A phenylalanine in a helix, with an aspartate beside it and aliphatic side chains nearby, is the most distinctive residue of this site on a STAS domain-containing protein from Mycobacteriaceae. The binder is a nanobody, numbered sequentially along its chain. All structures and binding outcomes here are computed, not measured.

Target sequence: MAVVSFTGTLDMRTTPQLMHALDAVIAQQPSAVIADLSSVDFMASAGMTVLITADEKCSAQTRFGVVTPDPITSRPMRLIGLHDFVSMFETLDEAVTALGGDDQPEPDQPSSAAPPPEPAPS

Starting nanobody: QVQLQESGGGLVQPGGSLRLSCAASGSIIKILSMGWYRQTPGNQRELVATINTKGKIDYADSLKGRFTISRENAENTVYLQMNSLKPEDTAIYYCKYLVILTTGDLDEYWGQGTQVTVSS

The two are predicted to dock like this:
């Protein structure tokens, strides 16, 4: 499970930062991705596009949710119906609880990806 | 930009049926939802029905299953089948689309409205 937090104004100038951070965590294929907008004080339509795009980029194995505790962010999202496209939560705890119950078992495979290199005796 | 073309309104007797249609064209990456709203003079515009790309369909409770929203497989046209029409259904009906534009912006677009009049 990965949480990406954003602070301040979410608009056309700032959405590339959020999209970049979301892309990086989605690429790790976690069980869930949460966009935590609890410190966002204003969100324009470009921010909503980023959230929809991130949800669509999540595979069927990765769940996506958004934390919007303040009506300043959640009301515009509900007004346009975004709650039908992405899961919205009032608190991070609610989001973690709702999305964290879908853990897939990791296959047990021995990780040989990082054996320490053995120095060869000359 | 996006343009909406509404059709299908008109005058009908009580108990009759009408089928409204609304086609969208323009600089659209993705259509997220489509819907119908209606407005009578002096009142706020009210929801009639919506359908979205996740397959969710919502109807206003007051319509009692008399109206059916549907879309064409190409996803650029939405329909409203209105059956068993009553004088209280008289209103201007507006289609609304929620879209992602080629610019990346997410915007709502409204039709110009089509009059439906149910009167004997």
């Amino acid at each position: 499970m990965a949480v990406v937090s954003f602070t301040g104004t979410l608009d056309m100038r700032t959405t590339p930062q959020l999209m970049h951070a979301l892309d990086a965590v989605i690429a790790q294929q976690p069980s869930a991705v949460i966009a935590d907008l609890s410190s966002v004080d204003f969100m324009a339509s470009a921010g909503m596009t980023v959230l929809i795009t991130a949800d669509e980029k999540c595979s069927a194995q990765t769940r996506f949710g958004v934390v919007t505790p303040d009506p300043i962010t959640s009301r515009p999202m509900r007004l346009i119906g975004l709650h039908d496209f992405v899961s919205m939560f009032e608190t991070l705890d609610e989001a973690v609880t709702a999305l964290g119950g879908d853990d897939q078992p990791e296959p047990d495979q021995p990780s040989s990806a990082a054996p320490p290199p053995e120095p060869a005796p000359s | 930009q996006v343009q909406l073309q509404e059709s299908g309104g008109g005058l009908v007797q009580p108990g009759g049926s009408l089928r409204l249609s609304c086609a969208a064209s323009g600089s659209i990456i993705k259509i997220l939802s489509m819907g119908w709203y209606r407005q009578t003079p002096g009142n706020q515009r009210e929801l009639v029905a919506t359908i979205n790309t996740k397959g969710k369909i919502d109807y206003a409770d007051s319509l009692k299953g008399r109206f059916t929203i549907s879309r064409e497989n190409a996803e650029n046209t939405v329909y409203l089948q209105m059956n068993s029409l009553k004088p209280e259904d008289t209103a201007i009906y507006y289609c609304k689309y929620l879209v992602i534009l080629t610019t990346g912006d997410l915007d709502e677009y409204w039709g110009q409205g089509t009059q439906v009049t149910v009167s004997s």

At the start, the binder's Leu32 in CDR1 lies against the target's Ile52 and Phe85, its lysines at 30, 54 and 56 pair with target acids, and CDR3 reaches target Ser45, Met48, Thr49 and Ile80. Each round changes the parent, the best design so far.

What does S33F/D58A do in CDR1 and CDR2? It is predicted to be damaging, and the parent stays. Binder Ser33 only grazes target Phe85, while binder Asp58 sits near the like charge of target Asp84. The variant cannot be placed reliably. Removing a repulsion should help, so crowding by the phenylalanine is a plausible but untested cause.

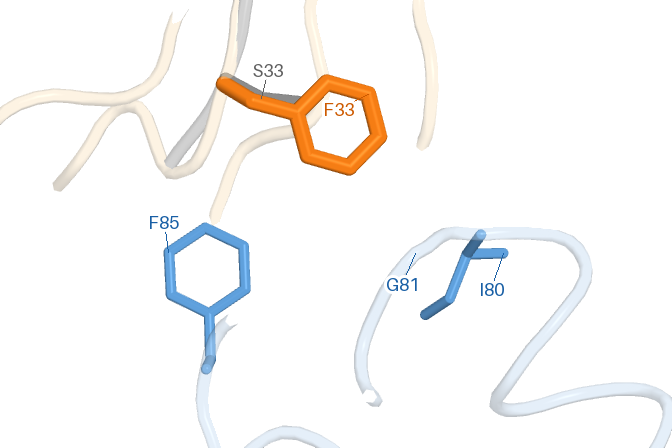
S33F is overlaid on the parent's pose near target Ile80, Gly81 and Phe85, with the old side chain gray, the new one orange and target residues blue. In every panel, a dashed line is a polar contact in that particular model; the discussion ignores those that don't recur across predictions.

How does K56Q/L98N/I100V fare across CDR2 and CDR3? It brings a large predicted loss and is dropped. In the parent, Lys56 forms a salt bridge with target Asp84, while Leu98 and Ile100 cover target Ile80 and Thr49. No dependable pose emerges. Losing a charge and putting a polar amide against Ile80 could both contribute.

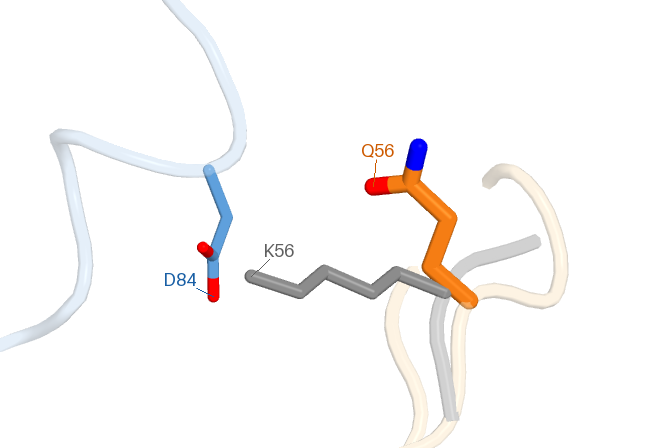
K56Q is overlaid on the parent's pose beside target Asp84.

What follows from L32Y/T50H/E108D, one change in each CDR? The trio is predicted to stabilize the complex and becomes the parent. Tyr32 keeps the leucine's contacts with target Ile52 and Phe85, and its hydroxyl allows a hydrogen bond to target Asp55. His50 meets target Asp84 and Phe85, where threonine had no lasting contact, and Asp108 settles against target Ile80, which glutamate only brushed.

The binder also repositions. Its Ser33 meets Phe85, and its Tyr37 and Thr53 hydrogen-bond to target Asp84 and Glu56, while Lys54 leaves Phe85 and Lys56 loses its salt bridge. No single change can claim the credit.

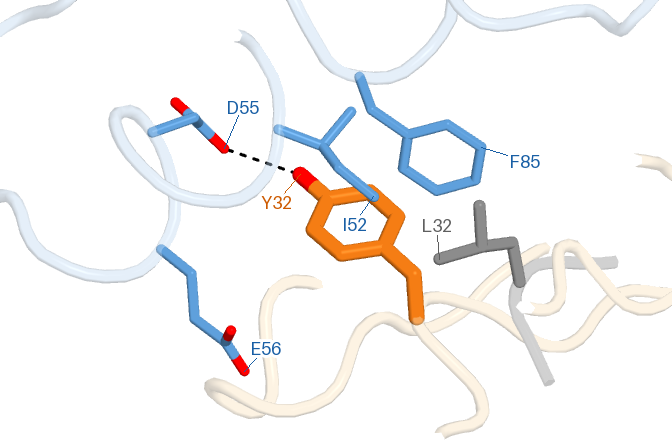
L32Y is shown with target Ile52, Asp55, Glu56 and Phe85.

And Y32L/S33E/K56G, in CDR1 and CDR2? This variant scores far below the parent and is discarded, with no trustworthy pose. Leucine cannot make Tyr32's hydrogen bond to target Asp55, and glutamate puts a charge where Ser33 meets the nonpolar ring of target Phe85. Either could matter more than losing Lys56's faint touch on that ring.

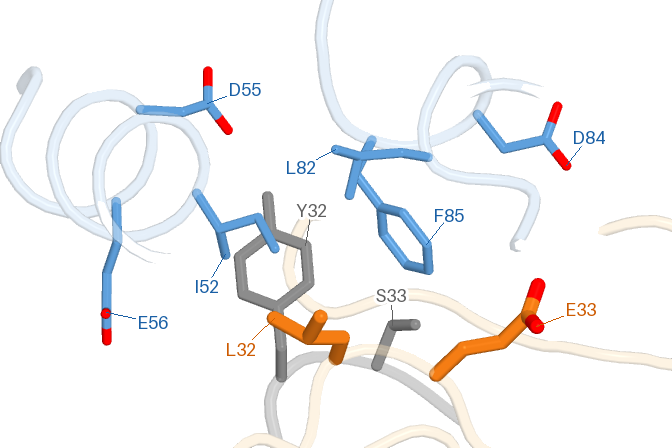
Y32L and S33E are shown with target Ile52, Asp55, Asp84 and Phe85.

How does S33G/L98I compare? It is predicted to be tolerated, without displacing the parent. Gly33 retains little of serine's contact with target Phe85, but Ile98 adds target Leu82 to leucine's Ile80 and Phe85. Binder Tyr32 gains target Glu56 and Leu82, while binder Leu106 loses a backbone hydrogen bond to target Thr49. These effects may cancel.

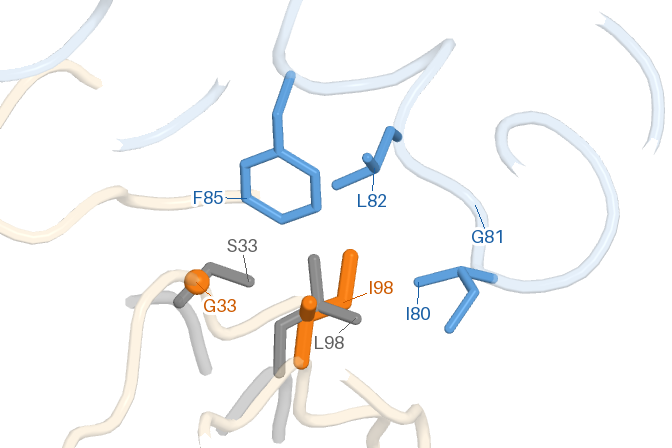
L98I and S33G are shown with target Ile80, Gly81, Leu82 and Phe85.

What comes of S33Y/K96E/D108F, in CDR1 and CDR3? It is predicted to be severely harmful and is not kept. In the parent, Ser33 touches target Phe85, Lys96 hydrogen-bonds to the backbone of target Ile80, and Asp108 rests against that same residue. The variant's placement is uncertain, but glutamate cannot donate lysine's bond, and the added rings may not fit.

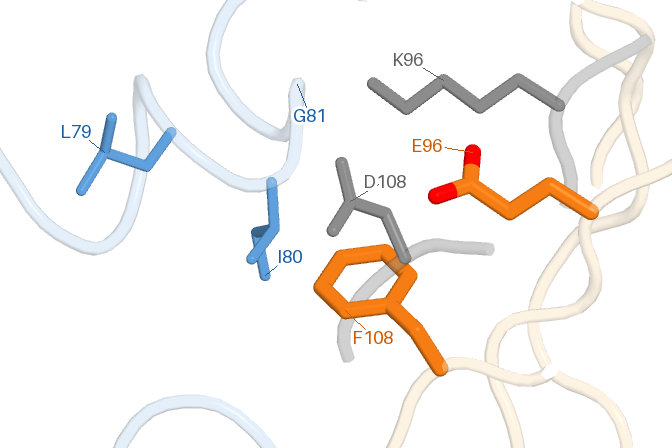
D108F and K96E are shown with target Leu79, Ile80 and Gly81.

What happens with S33Y/G104Y? The pair scores below the parent, which stays. Tyr33 keeps target Phe85 and bonds to the backbone of target Ile80. Tyr104, in CDR3, trades glycine's backbone bond to target Thr49 for one to Ala46, and leans on target Ala46 and Met12.

Binder Tyr32 gains target Glu56 and Leu82, and His50 bonds to target Asp84 as Tyr37 lets go. However, both Tyr32 and Leu98 lose Phe85, suggesting that added bulk can displace useful packing.

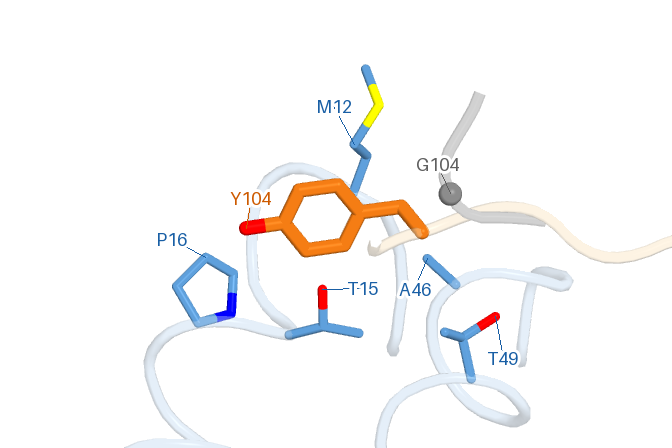
G104Y is shown with target Met12, Ala46 and Thr49.

What does I51V do alone in CDR2? It is predicted to be advantageous and is carried forward. Isoleucine has no persistent contact, and the smaller valine only skims target Phe85, so the contacts do not explain the gain.

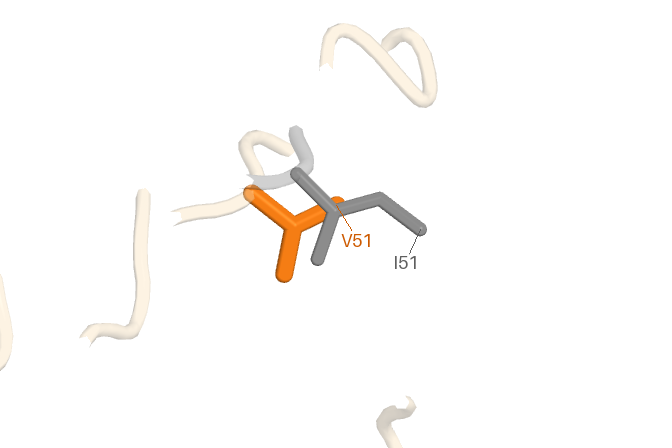
I51V is shown with no target residue close enough to be drawn.

How does CDR3 take D105T/D108G? These changes are predicted to destabilize the complex greatly and are left behind. Asp105 and Asp108 rest against target Ser45 and Ile80, which threonine and glycine hardly reach. The binder moves, separating its His50 from target Asp84 and its Ile100 from target Ile52. The aspartates may help position the loop.

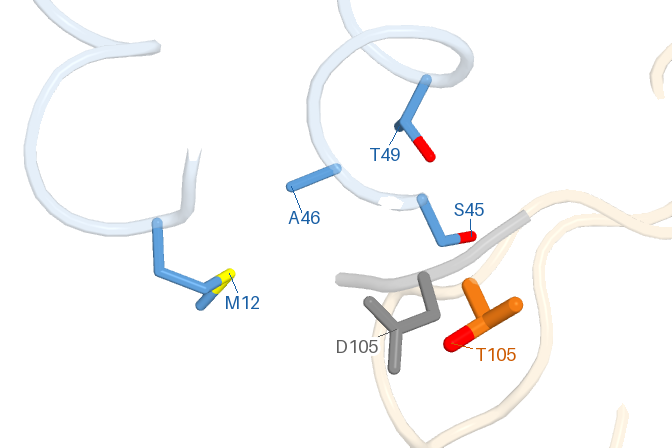
D105T is shown with target Met12, Ser45, Ala46 and Thr49.

What about I100S/D105N in the same loop? The predicted loss is large, and the parent stands. Ile100 covers target Thr49 and Ile52, a surface that small, polar serine probably suits poorly. Asparagine keeps the shape of Asp105, beside target Ser45, but removes its charge. The variant has no reliable pose, and the two effects cannot be separated.

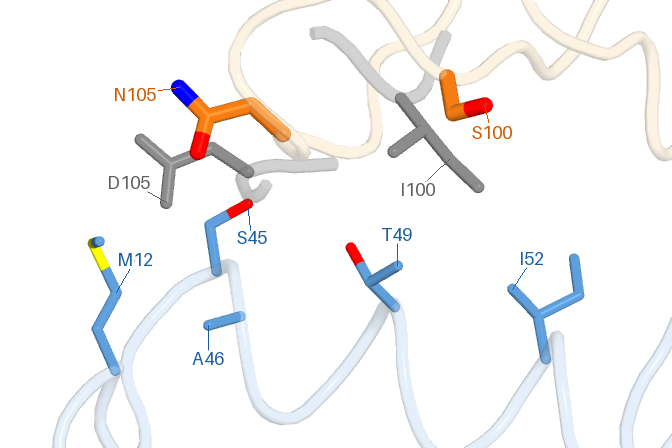
D105N and I100S are shown with target Ser45, Ala46, Thr49 and Ile52.

Where does I100V/L106A leave the design? It scores above the parent and replaces it. Val100 preserves the contacts with target Thr49 and Ile52. Ala106 gives up leucine's contacts with target Ile52, Ile80 and Leu82, but keeps Met48 and the backbone hydrogen bonds to Ser45 and Thr49. Binder Leu98 now reaches Leu82, so trimming may let the loop settle. I100V also appeared in the damaging second round, which casts suspicion on its companions there.

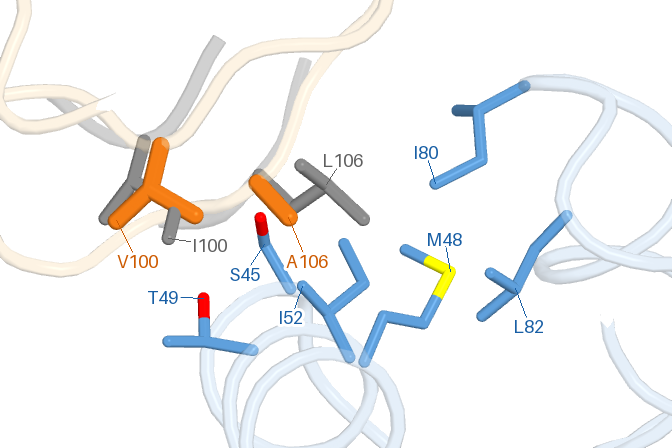
L106A and I100V are shown with target Ser45, Met48, Thr49, Ile52, Ile80 and Leu82.

What if Y32L/H50T restores the starting residues at those positions? It is predicted to be very damaging and is not adopted. The parent's Tyr32 spans target Ile52, Glu56, Leu82 and Phe85 and bonds to Asp55, while His50 lies against target Asp84 and Phe85. Without these rings no convincing pose is found, suggesting that at least one anchors the interface.

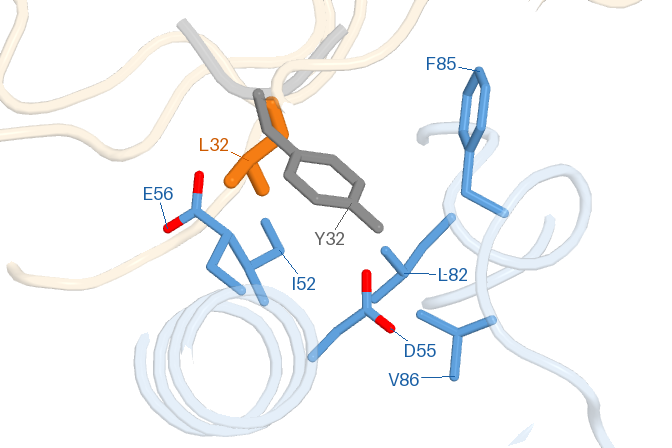
Y32L is overlaid on the parent's pose with target Ile52, Asp55, Glu56, Leu82 and Phe85.

How does K56Y/L98V turn out? It scores far below the parent and is set aside. Lys56's hydrogen bond to the backbone of target Asp84 gives way to tyrosine's glancing touch on Phe85. Valine keeps target Ile80 but, probably being too short, misses Ile52 and Leu82. As the binder shifts, its Lys54 loses a bond to the backbone of target Cys58, and its Ala106 a bond to target Ser45.

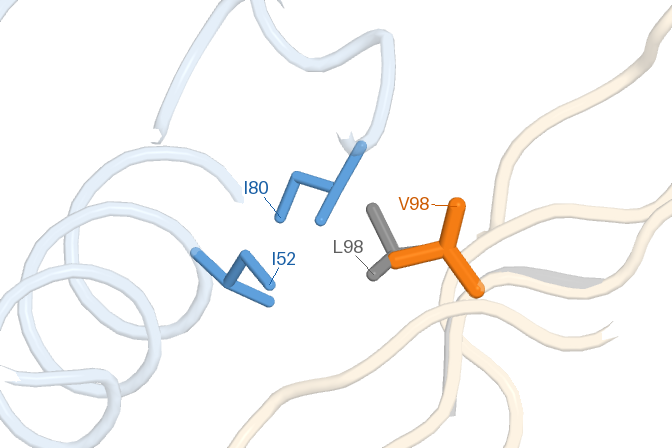
L98V is shown with target Ile52 and Ile80, with the parent overlaid on the new pose.

What is the effect of K30E/S33A in CDR1? It yields a predicted gain, and both changes pass into the parent. Ala33 keeps serine's contact with target Phe85, and its methyl group may suit the ring better. Glu30, however, exchanges lysine's hydrogen bond to target Thr53 and salt bridge with target Glu56 for a like-charge approach to Glu56. The contacts do not account for the improvement.

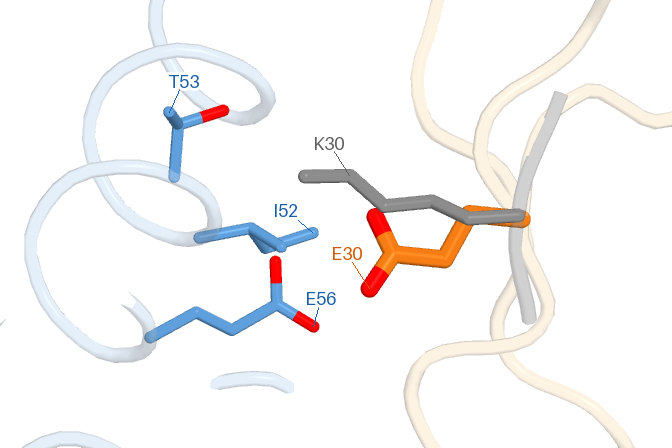
K30E is shown with target Ile52, Thr53 and Glu56.

What does V51T do in CDR2? It is predicted to be harmless, and the parent keeps valine. Both similarly shaped side chains only graze target Phe85, so the added hydroxyl seems to matter little.

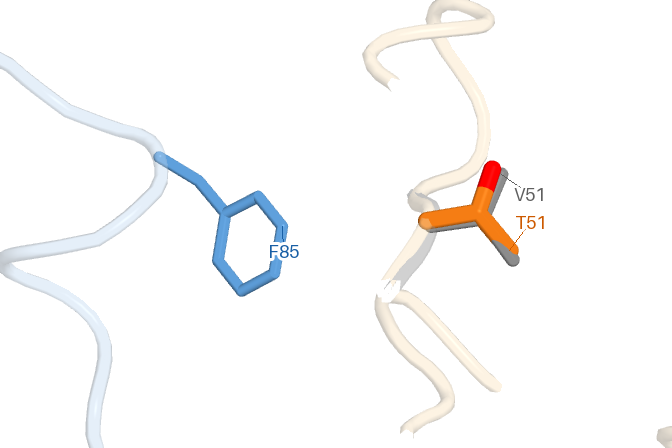
V51T is shown with target Phe85.

How does K56R/T103W fare in CDR2 and CDR3? It scores level with the parent and is not carried forward. Arginine, also a long, positive donor, reproduces lysine's bond to the backbone of target Asp84 and its contact with Phe85. Tryptophan, despite its size, brushes target Met12 as lightly as threonine does.

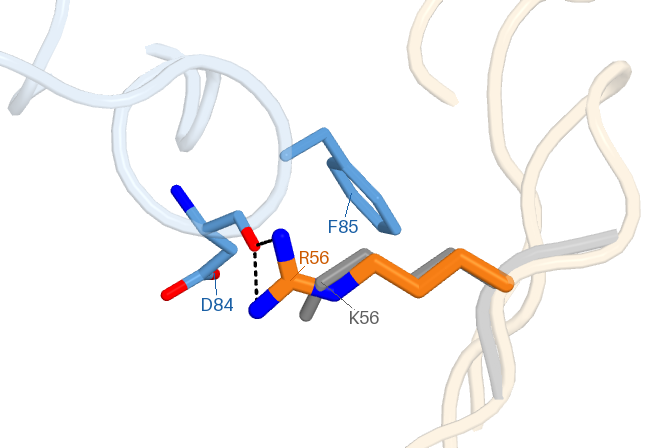
K56R is shown with target Asp84 and Phe85.

The best design carries K30E/L32Y/S33A/T50H/I51V/I100V/L106A/E108D. It scores far above the start, and its interface is predicted with confidence.

Its sequence: QVQLQESGGGLVQPGGSLRLSCAASGSIIEIYAMGWYRQTPGNQRELVAHVNTKGKIDYADSLKGRFTISRENAENTVYLQMNSLKPEDTAIYYCKYLVVLTTGDADDYWGQGTQVTVSS

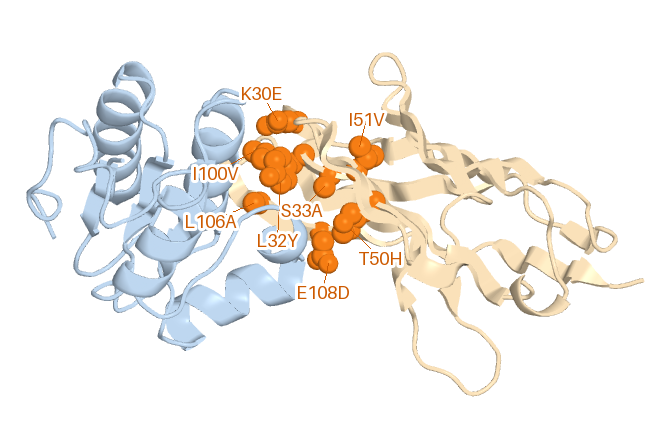
The whole final complex is shown with the target pale blue, the binder pale orange and side chains that differ from the start as orange spheres.

The predictions favor a binder that surrounds target Phe85 with Tyr32, His50 and a small residue at 33, the tyrosine also bonding to target Asp55. They favor leucine or isoleucine at binder 98 against target Ile80 and Leu82, and valine or isoleucine at 100 against target Thr49 and Ile52. The backbone at binder 104 and 106 bonds along the helix bearing target Ser45 and Thr49, with glycine and alanine sufficient there.

Around this core, the predictions favor Lys54 by target Asp55, lysine or arginine at 56 and lysine at 96 as donors to the target backbone, valine or threonine at 51, and aspartates at 105 and 108. The salt bridge from binder 30 appears dispensable. They disfavor bulk or charge at 33, polar residues at 98 or 100, shortening 98, and removing the rings at 32 and 50, though each of these warnings rests on changes made in combination.